The target is the 4a-hydroxytetrahydrobiopterin dehydratase from Myxococcota, or possibly one domain of it, with the sequence: MAKKVDDDAIAAFLKGAEDWSREGDSIVRDFKAASDRDAVRAIGRIADLAIGANHHPELTWVYDSLHIVLSTHDVGGLTKKDLHLAGCIDDVLADTPSA

The starting binder is a nanobody (VHH) of 126 residues: QVQLQESGGGLVAAGGSLRLSCAASGNTSSIKLMGWYRQAPGKERELVASIGIVDITNYADSVKGRFTISRDNAKNTVYLAMASLKPEDTAVYYCAASERMRYNPRGPDASRYNYWGQGTQVTVSS

A model of the two together, with the target as the first chain:
Amino acid sequence: MAKKVDDDAIAAFLKGAEDWSREGDSIVRDFKAASDRDAVRAIGRIADLAIGANHHPELTWVYDSLHIVLSTHDVGGLTKKDLHLAGCIDDVLADTPSA
Amino acid sequence: QVQLQESGGGLVAAGGSLRLSCAASGNTSSIKLMGWYRQAPGKERELVASIGIVDITNYADSVKGRFTISRDNAKNTVYLAMASLKPEDTAVYYCAASERMRYNPRGPDASRYNYWGQGTQVTVSS
Repeated sequence: MAKKVDDDAIAAFLKGAEDWSREGDSIVRDFKAASDRDAVRAIGRIADLAIGANHHPELTWVYDSLHIVLSTHDVGGLTKKDLHLAGCIDDVLADTPSA
Repeated sequence: QVQLQESGGGLVAAGGSLRLSCAASGNTSSIKLMGWYRQAPGKERELVASIGIVDITNYADSVKGRFTISRDNAKNTVYLAMASLKPEDTAVYYCAASERMRYNPRGPDASRYNYWGQGTQVTVSS
């Protein structure tokens, strides 16, 4: 069973990852790419990360915009997998042309 | 900017122990990864150990079971406890920090995302 991280660990993460915000049992990030092609490239890289980690975000893609939600449903909250994957997603998006 | 200061290096007999420290200062809130690299004479710099967000660690195969990386968040300090030292561990040990989850010290734009200490010599004698 994955273990929930406490609120202090989540707050420390969010202080260093300003593009993410807490929404109940999840963390959420929005990203607007420079083009739909750039958004698709980012989706592919995020998918590779998720598959490799065996931990998957909710992804919503509309044209050039991504909405990304991370949570661990079987514990009703956030785990280390969520925060680690969020950091990796930030690296992908930092290398993605944005609007 | 982030500045890194190593300490704790020195001369030690084979089988001995040392503890390296790396204090980080400056704008440290953006740092996602800290750790240690080493470079022996005539060799390329190689990863020894790293510690990331939520204290996720990674170790080179050559040091697993002998070295332990840890962090004191209150002091912005990372430690490398080295035990069962071998002459092959002789190298300059560099503290490194990154704004990325993984970094390649020789990759493009490495200087934009990575910070290095000045290095501390570890010499293991037989």

The site is a helical surface of the target that includes Phe13 and a stretch from Lys80 to Asp95, with each chain numbered sequentially rather than by an antibody scheme. In the starting model, the binder's CDR2 residues Ile53, Val54 and Ile56 together cover target Phe13, Lys80, Leu83 and His84. In CDR3, Met101 lies across target His84, Gly87, Cys88 and Asp91, and Arg100 forms a salt bridge with target Asp95, while Lys32 of CDR1 forms one with target Asp91. All structures and outcomes here come from computation, and no affinity has been measured. Each mutant of the binder is compared with its parent, the best design up to that point.

N104V ranks worse than the starting design. Asn104 of CDR3 has no stable contact with the target, yet with valine there the complex cannot be modelled with confidence. An effect on loop shape is possible, but the contacts offer no explanation.

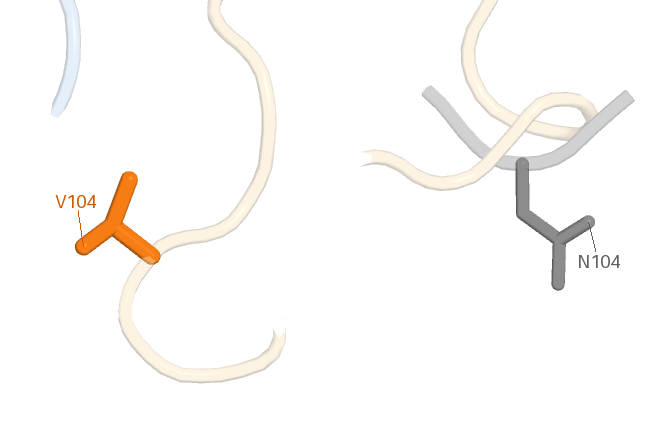
N104V laid onto the earlier design's pose, with no target residue near enough to draw; close-ups show the old side chain in gray, the new one in orange and target residues in blue. Each close-up shows one of several predicted models, with close polar atoms joined by dashes; the text counts only contacts that most of the models share.

M101W is predicted to impair binding. Met101 touches four target residues and hydrogen-bonds through its backbone to target Asp91, whereas the tryptophan mutant has no reliable pose. A rigid indole may be harder to accommodate than flexible methionine in this parent.

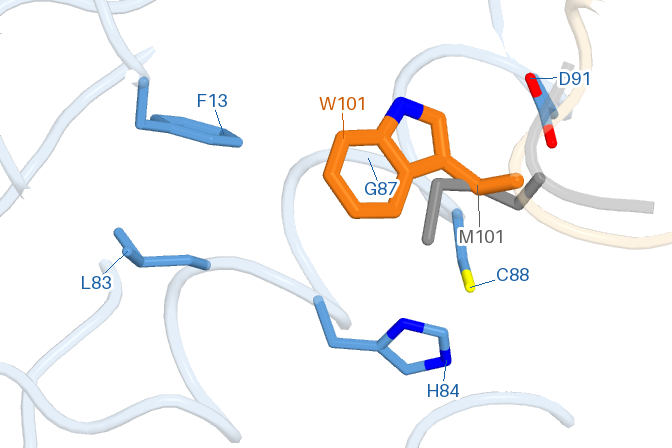
M101W beside target Phe13, Leu83, His84, Gly87, Cys88 and Asp91.

For Y103G, predicted affinity is lower. Tyr103 of CDR3 makes no persistent target contact, but its replacement leaves the binder's placement uncertain. Glycine removes the ring and frees the backbone, either of which could unsettle the loop.

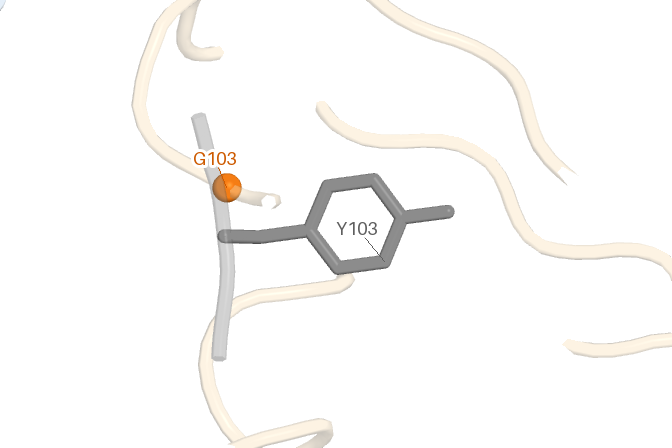
Position 103 in Y103G, with no target residue in drawing range.

G52N/M101W/N104V ranks better and becomes the parent. In CDR2, Asn52 hydrogen-bonds to target His84, where glycine made no stable contact. Trp101 retains the contacts of methionine and also reaches target Phe13, while Val104 stays off the interface. The pose shifts, bringing binder Val54 against target His84 and binder Arg102 against target Leu49 and Cys88. Binder Lys32 loses its salt bridge, and Ile53 leaves target Phe13. Two of these substitutions ranked worse alone, so their effects appear to depend on context, although this mutant cannot apportion the credit.

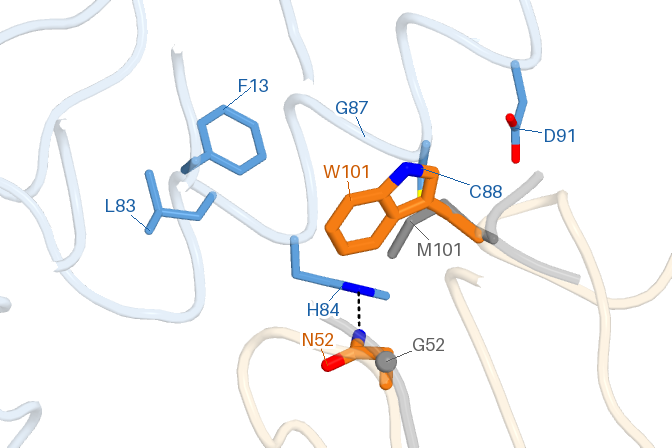
M101W and G52N with target Phe13, Leu83, His84, Gly87, Cys88 and Asp91.

D55W brings a predicted loss. Asp55 of CDR2 only grazes target Lys80, and tryptophan does no more than graze target Ala9. Binder Lys32 gains packing and a hydrogen bond at target Gly16, but Trp101 loses contact with target His84. The bulky ring seems to disturb the fit without finding a surface of its own, and it removes a negative charge near the lysine.

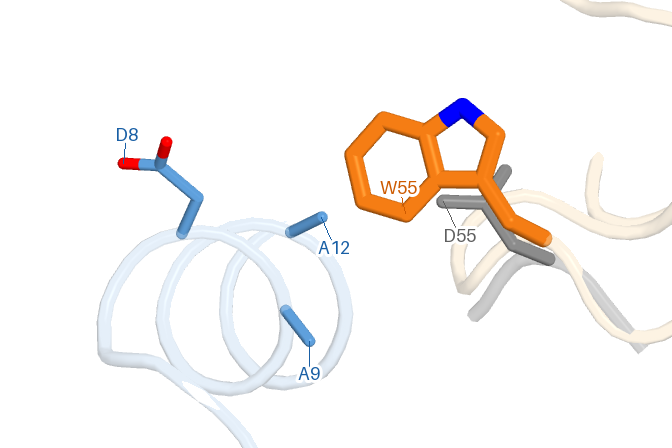
D55W near target Asp8, Ala9 and Ala12, with the old binder laid onto the new pose.

I56V is predicted to be helpful and is carried forward. Valine, one carbon smaller, rests on target Lys80 and His84 just as isoleucine does in the parent. The unchanged contacts do not account for the gain.

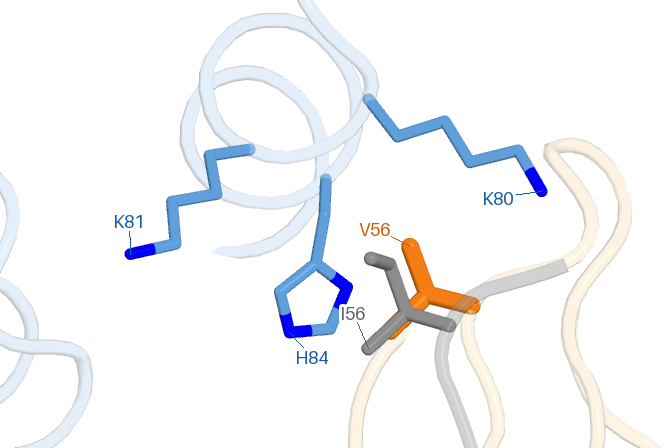
I56V next to target Lys80, Lys81 and His84.

Predicted affinity falls with R102A. Arg102 of CDR3 lies against target Leu49 and Cys88, whereas alanine only brushes target Asp91. The long aliphatic stem of arginine can cover nonpolar surface that a methyl group cannot reach, which may matter in this parent.

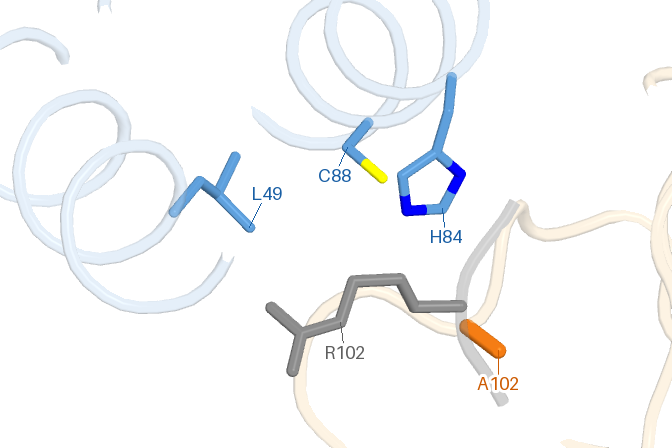
R102A with target Leu49, His84 and Cys88.

R106Y is predicted to be harmless, ranking about level with the parent, and is not retained. Neither arginine nor tyrosine at this CDR3 position engages the target steadily, consistent with the indifference to losing a charge.

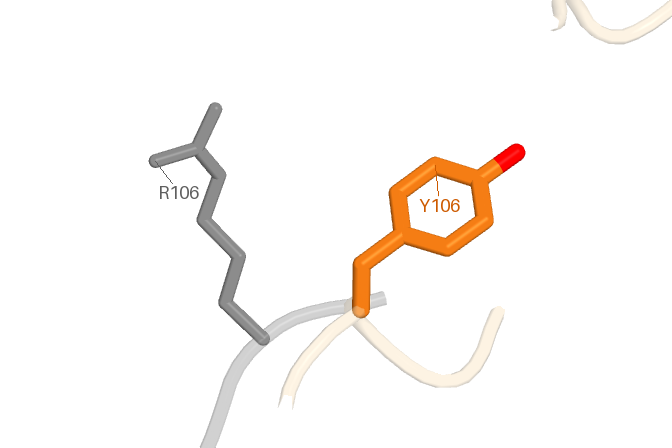
Position 106 in R106Y, with no target residue close enough to show.

V56L/R100G/R102M ranks far worse. No dependable pose emerges, so the new residues cannot be assigned contacts. In the parent, Val56 covers target Lys80 and His84, and Arg102 covers target Leu49 and Cys88. Arg100 packs against target Asp91, hydrogen-bonds to its backbone and forms a salt bridge with target Asp95. Removing two positive charges near this acidic patch is a plausible cause, but the three substitutions are not separated.

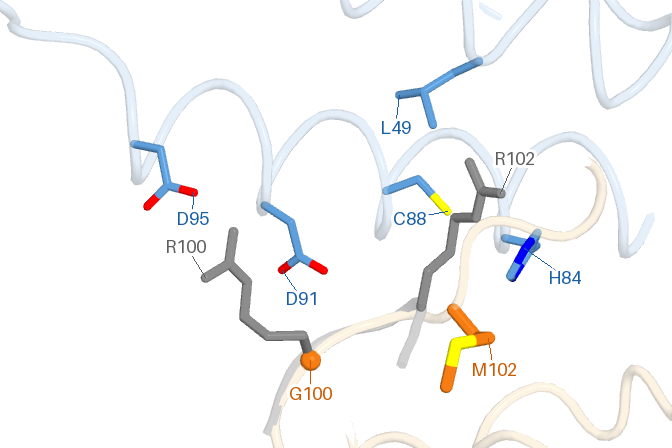
R102M and R100G with target Leu49, His84, Cys88, Asp91 and Asp95.

G107V is predicted to be harmful. This CDR3 position has no stable target contact with either residue, yet binder Asp55 loses a backbone hydrogen bond to target Lys80 and Trp101 leaves target Cys88. Glycine may permit a loop conformation that branched valine resists, with consequences elsewhere in the interface.

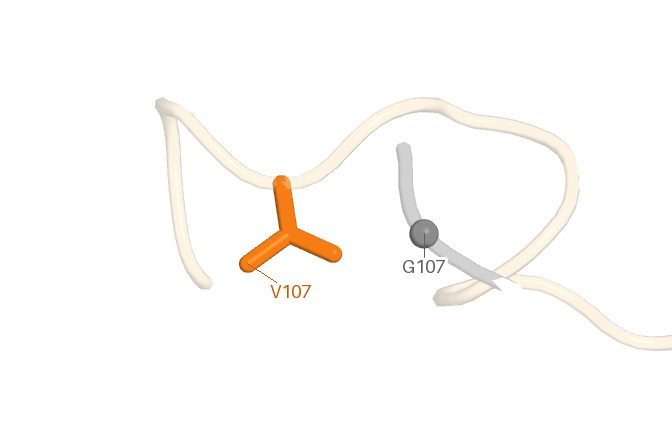
G107V, with the old binder laid onto the new pose and no target residue near enough to draw.

With R100Y, predicted affinity is far lower. The contacts of Arg100 with target Asp91 and Asp95 give way to a model with no trustworthy pose. Tyrosine offers bulk and a hydroxyl but cannot form a salt bridge. Together with the earlier mutant carrying glycine here, this suggests that the acidic patch calls for a positive charge.

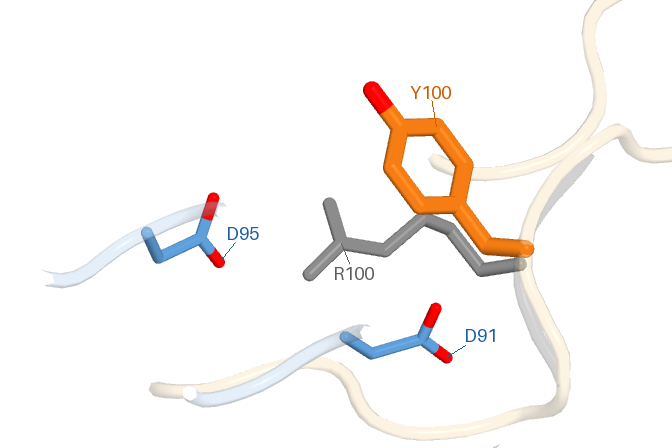
R100Y beside target Asp91 and Asp95.

The reversion N52G produces a large predicted loss. It removes the amide that hydrogen-bonds to target His84, and the binder is no longer placed with confidence. This isolates Asn52 as important in a parent carrying Trp101 and Val104, perhaps because its hydrogen bond holds the shifted pose.

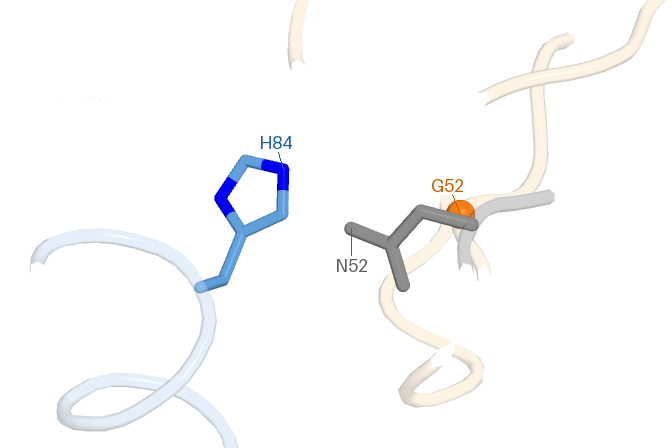
N52G next to target His84.

V56Y ranks far better and is the new parent. Valine contacts target Lys80 and His84, while tyrosine keeps His84 and reaches Lys81, and neighbouring binder Asp55 now packs against target Lys80. An aromatic ring can lie against both an imidazole and the stem of a lysine, which may explain the gain. Size alone is an unlikely reason, since valine outranked the larger isoleucine.

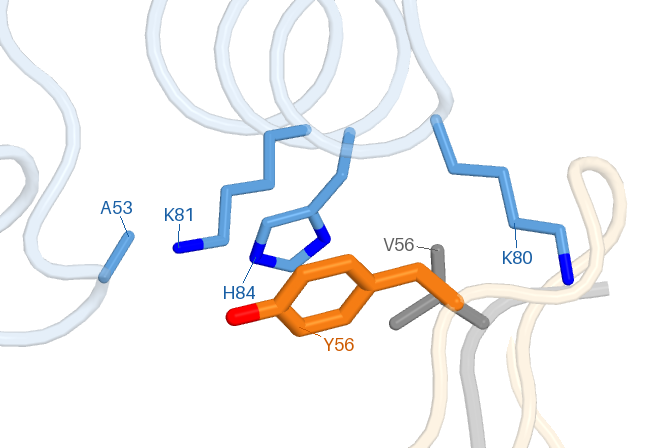
V56Y among target Ala53, Lys80, Lys81 and His84.

Y103G, made in this parent, ranks worse. Neither residue at position 103 contacts the target steadily. Binder Val54 loses target His84, although Tyr56 gains target Lys80, and Arg100 and Arg102 each gain a hydrogen bond to target Asp91. Added contacts thus need not mean a predicted gain, and a loss in two backgrounds suggests that Tyr103 supports the loop.

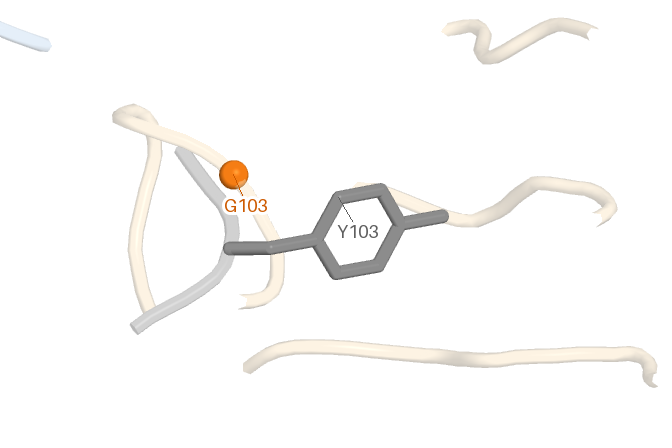
The Y103G substitution, with no target residue close enough to appear.

S98A/R102A/Y103G is predicted to impair binding severely. CDR3 positions 98 and 103 lack stable target contacts before and after. Ala102 keeps target Cys88 but not Leu49, and binder Arg100 loses a salt bridge with target Asp91. Trimming three side chains may loosen the loop that presents Arg100, though the share due to S98A is unknown.

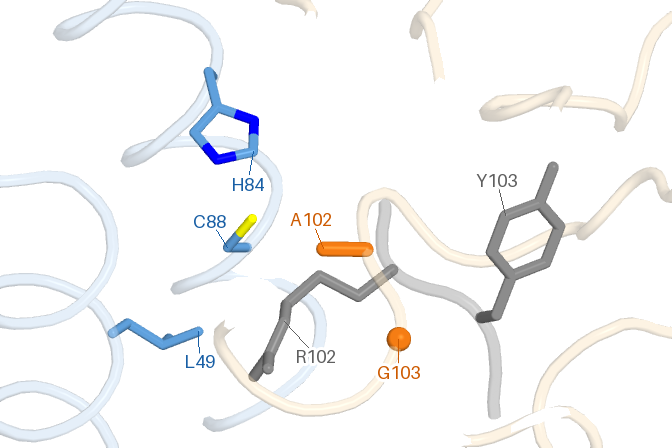
R102A and Y103G with target Leu49, His84 and Cys88.

A large predicted loss follows Y56H/W101Y/R102F. His56 retains target His84 but not Lys81. Tyr101 keeps target Phe13, Gly87 and the backbone hydrogen bond to Asp91, but gives up the packing of tryptophan on Cys88 and Asp91. Phe102 touches those two target residues and loses Leu49. The smaller rings at 56 and 101 cover less of the site, but no single substitution can be blamed.

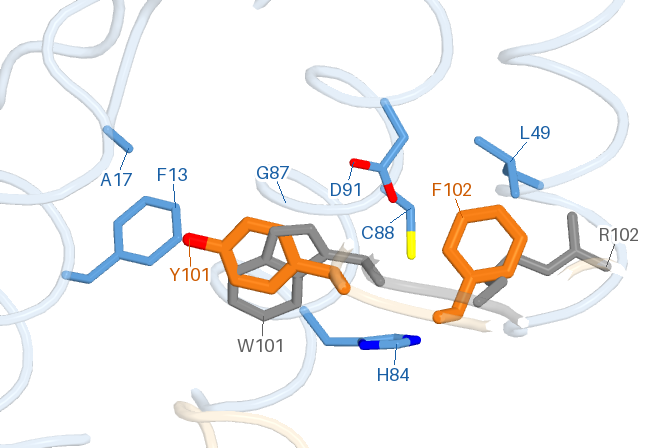
W101Y and R102F with target Phe13, Ala17, Leu49, His84, Gly87, Cys88 and Asp91.

Y56V/R102A/Y103G ranks far below the parent. Val56 returns to target Lys80 and His84, giving up Lys81, and binder Asp55 no longer packs on Lys80. Ala102 only skims target Cys88 and Asp91, Gly103 remains off the interface, and Arg100 gains a hydrogen bond to the backbone of target Asp91. The result agrees with the separate predictions favoring tyrosine at both 56 and 103.

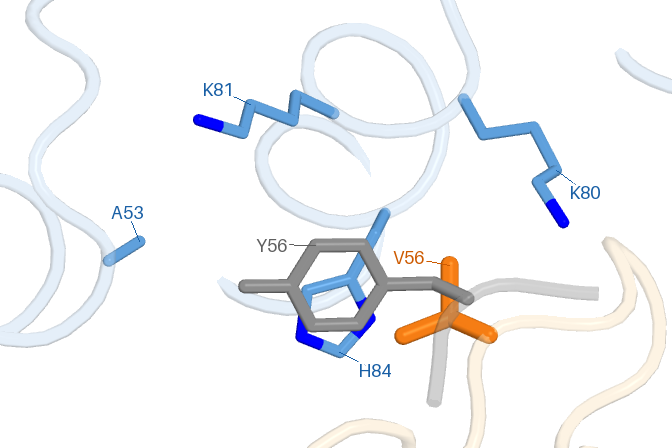
Y56V with target Ala53, Lys80, Lys81 and His84.

R102A alone leaves predicted affinity about unchanged in this parent and is not adopted. As before, packing on target Leu49 and Cys88 is replaced by a glancing contact with Asp91. The same substitution ranked worse with Val56, so Tyr56 may make the binder less reliant on Arg102.

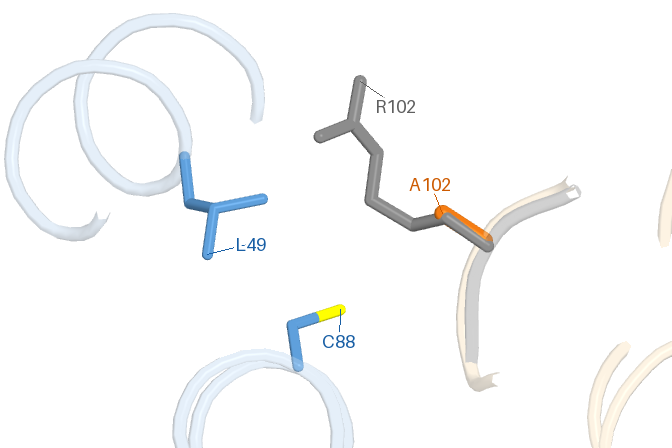
R102A beside target Leu49 and Cys88.

The best design overall is G52N/I56Y/M101W/N104V, which ranks far better than the starting nanobody and has a confidently predicted interface. Its sequence is: QVQLQESGGGLVAAGGSLRLSCAASGNTSSIKLMGWYRQAPGKERELVASINIVDYTNYADSVKGRFTISRDNAKNTVYLAMASLKPEDTAVYYCAASERWRYVPRGPDASRYNYWGQGTQVTVSS

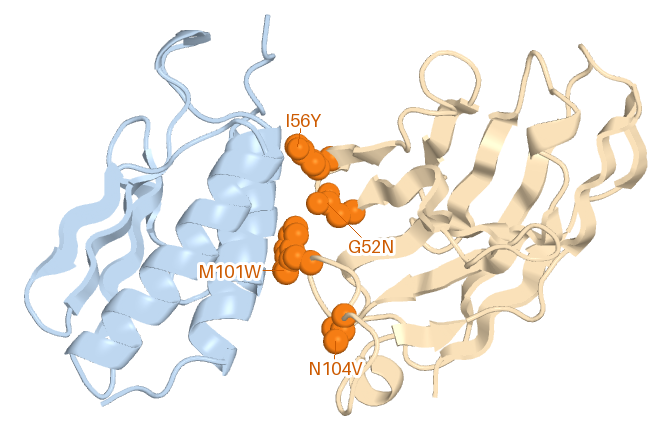
The whole final complex, with the target in pale blue, the binder in pale orange and side chains that differ from the start as orange spheres.

The predictions favor a binder that grips this helical surface with both CDR2 and CDR3. In CDR2, they favor asparagine at 52 to hydrogen-bond with target His84 and tyrosine at 56 to cover His84 and Lys81, with Val54 on target Leu83 and His84 and Asp55 against target Lys80. In CDR3, they favor a positively charged arginine at 100 for target Asp91 and Asp95. Tryptophan at 101 spans target Phe13, Gly87, Cys88 and Asp91, but is supported only in combination with Asn52 and Val104. Arg102 adds packing on target Leu49 and Cys88 that appears dispensable once Tyr56 is present, and position 106 tolerates tyrosine. The predictions argue against removing the amide at 52 or the charge at 100, placing tryptophan at 55, and replacing Tyr103 with glycine or Gly107 with valine, even though those last two positions make no steady contact with the target.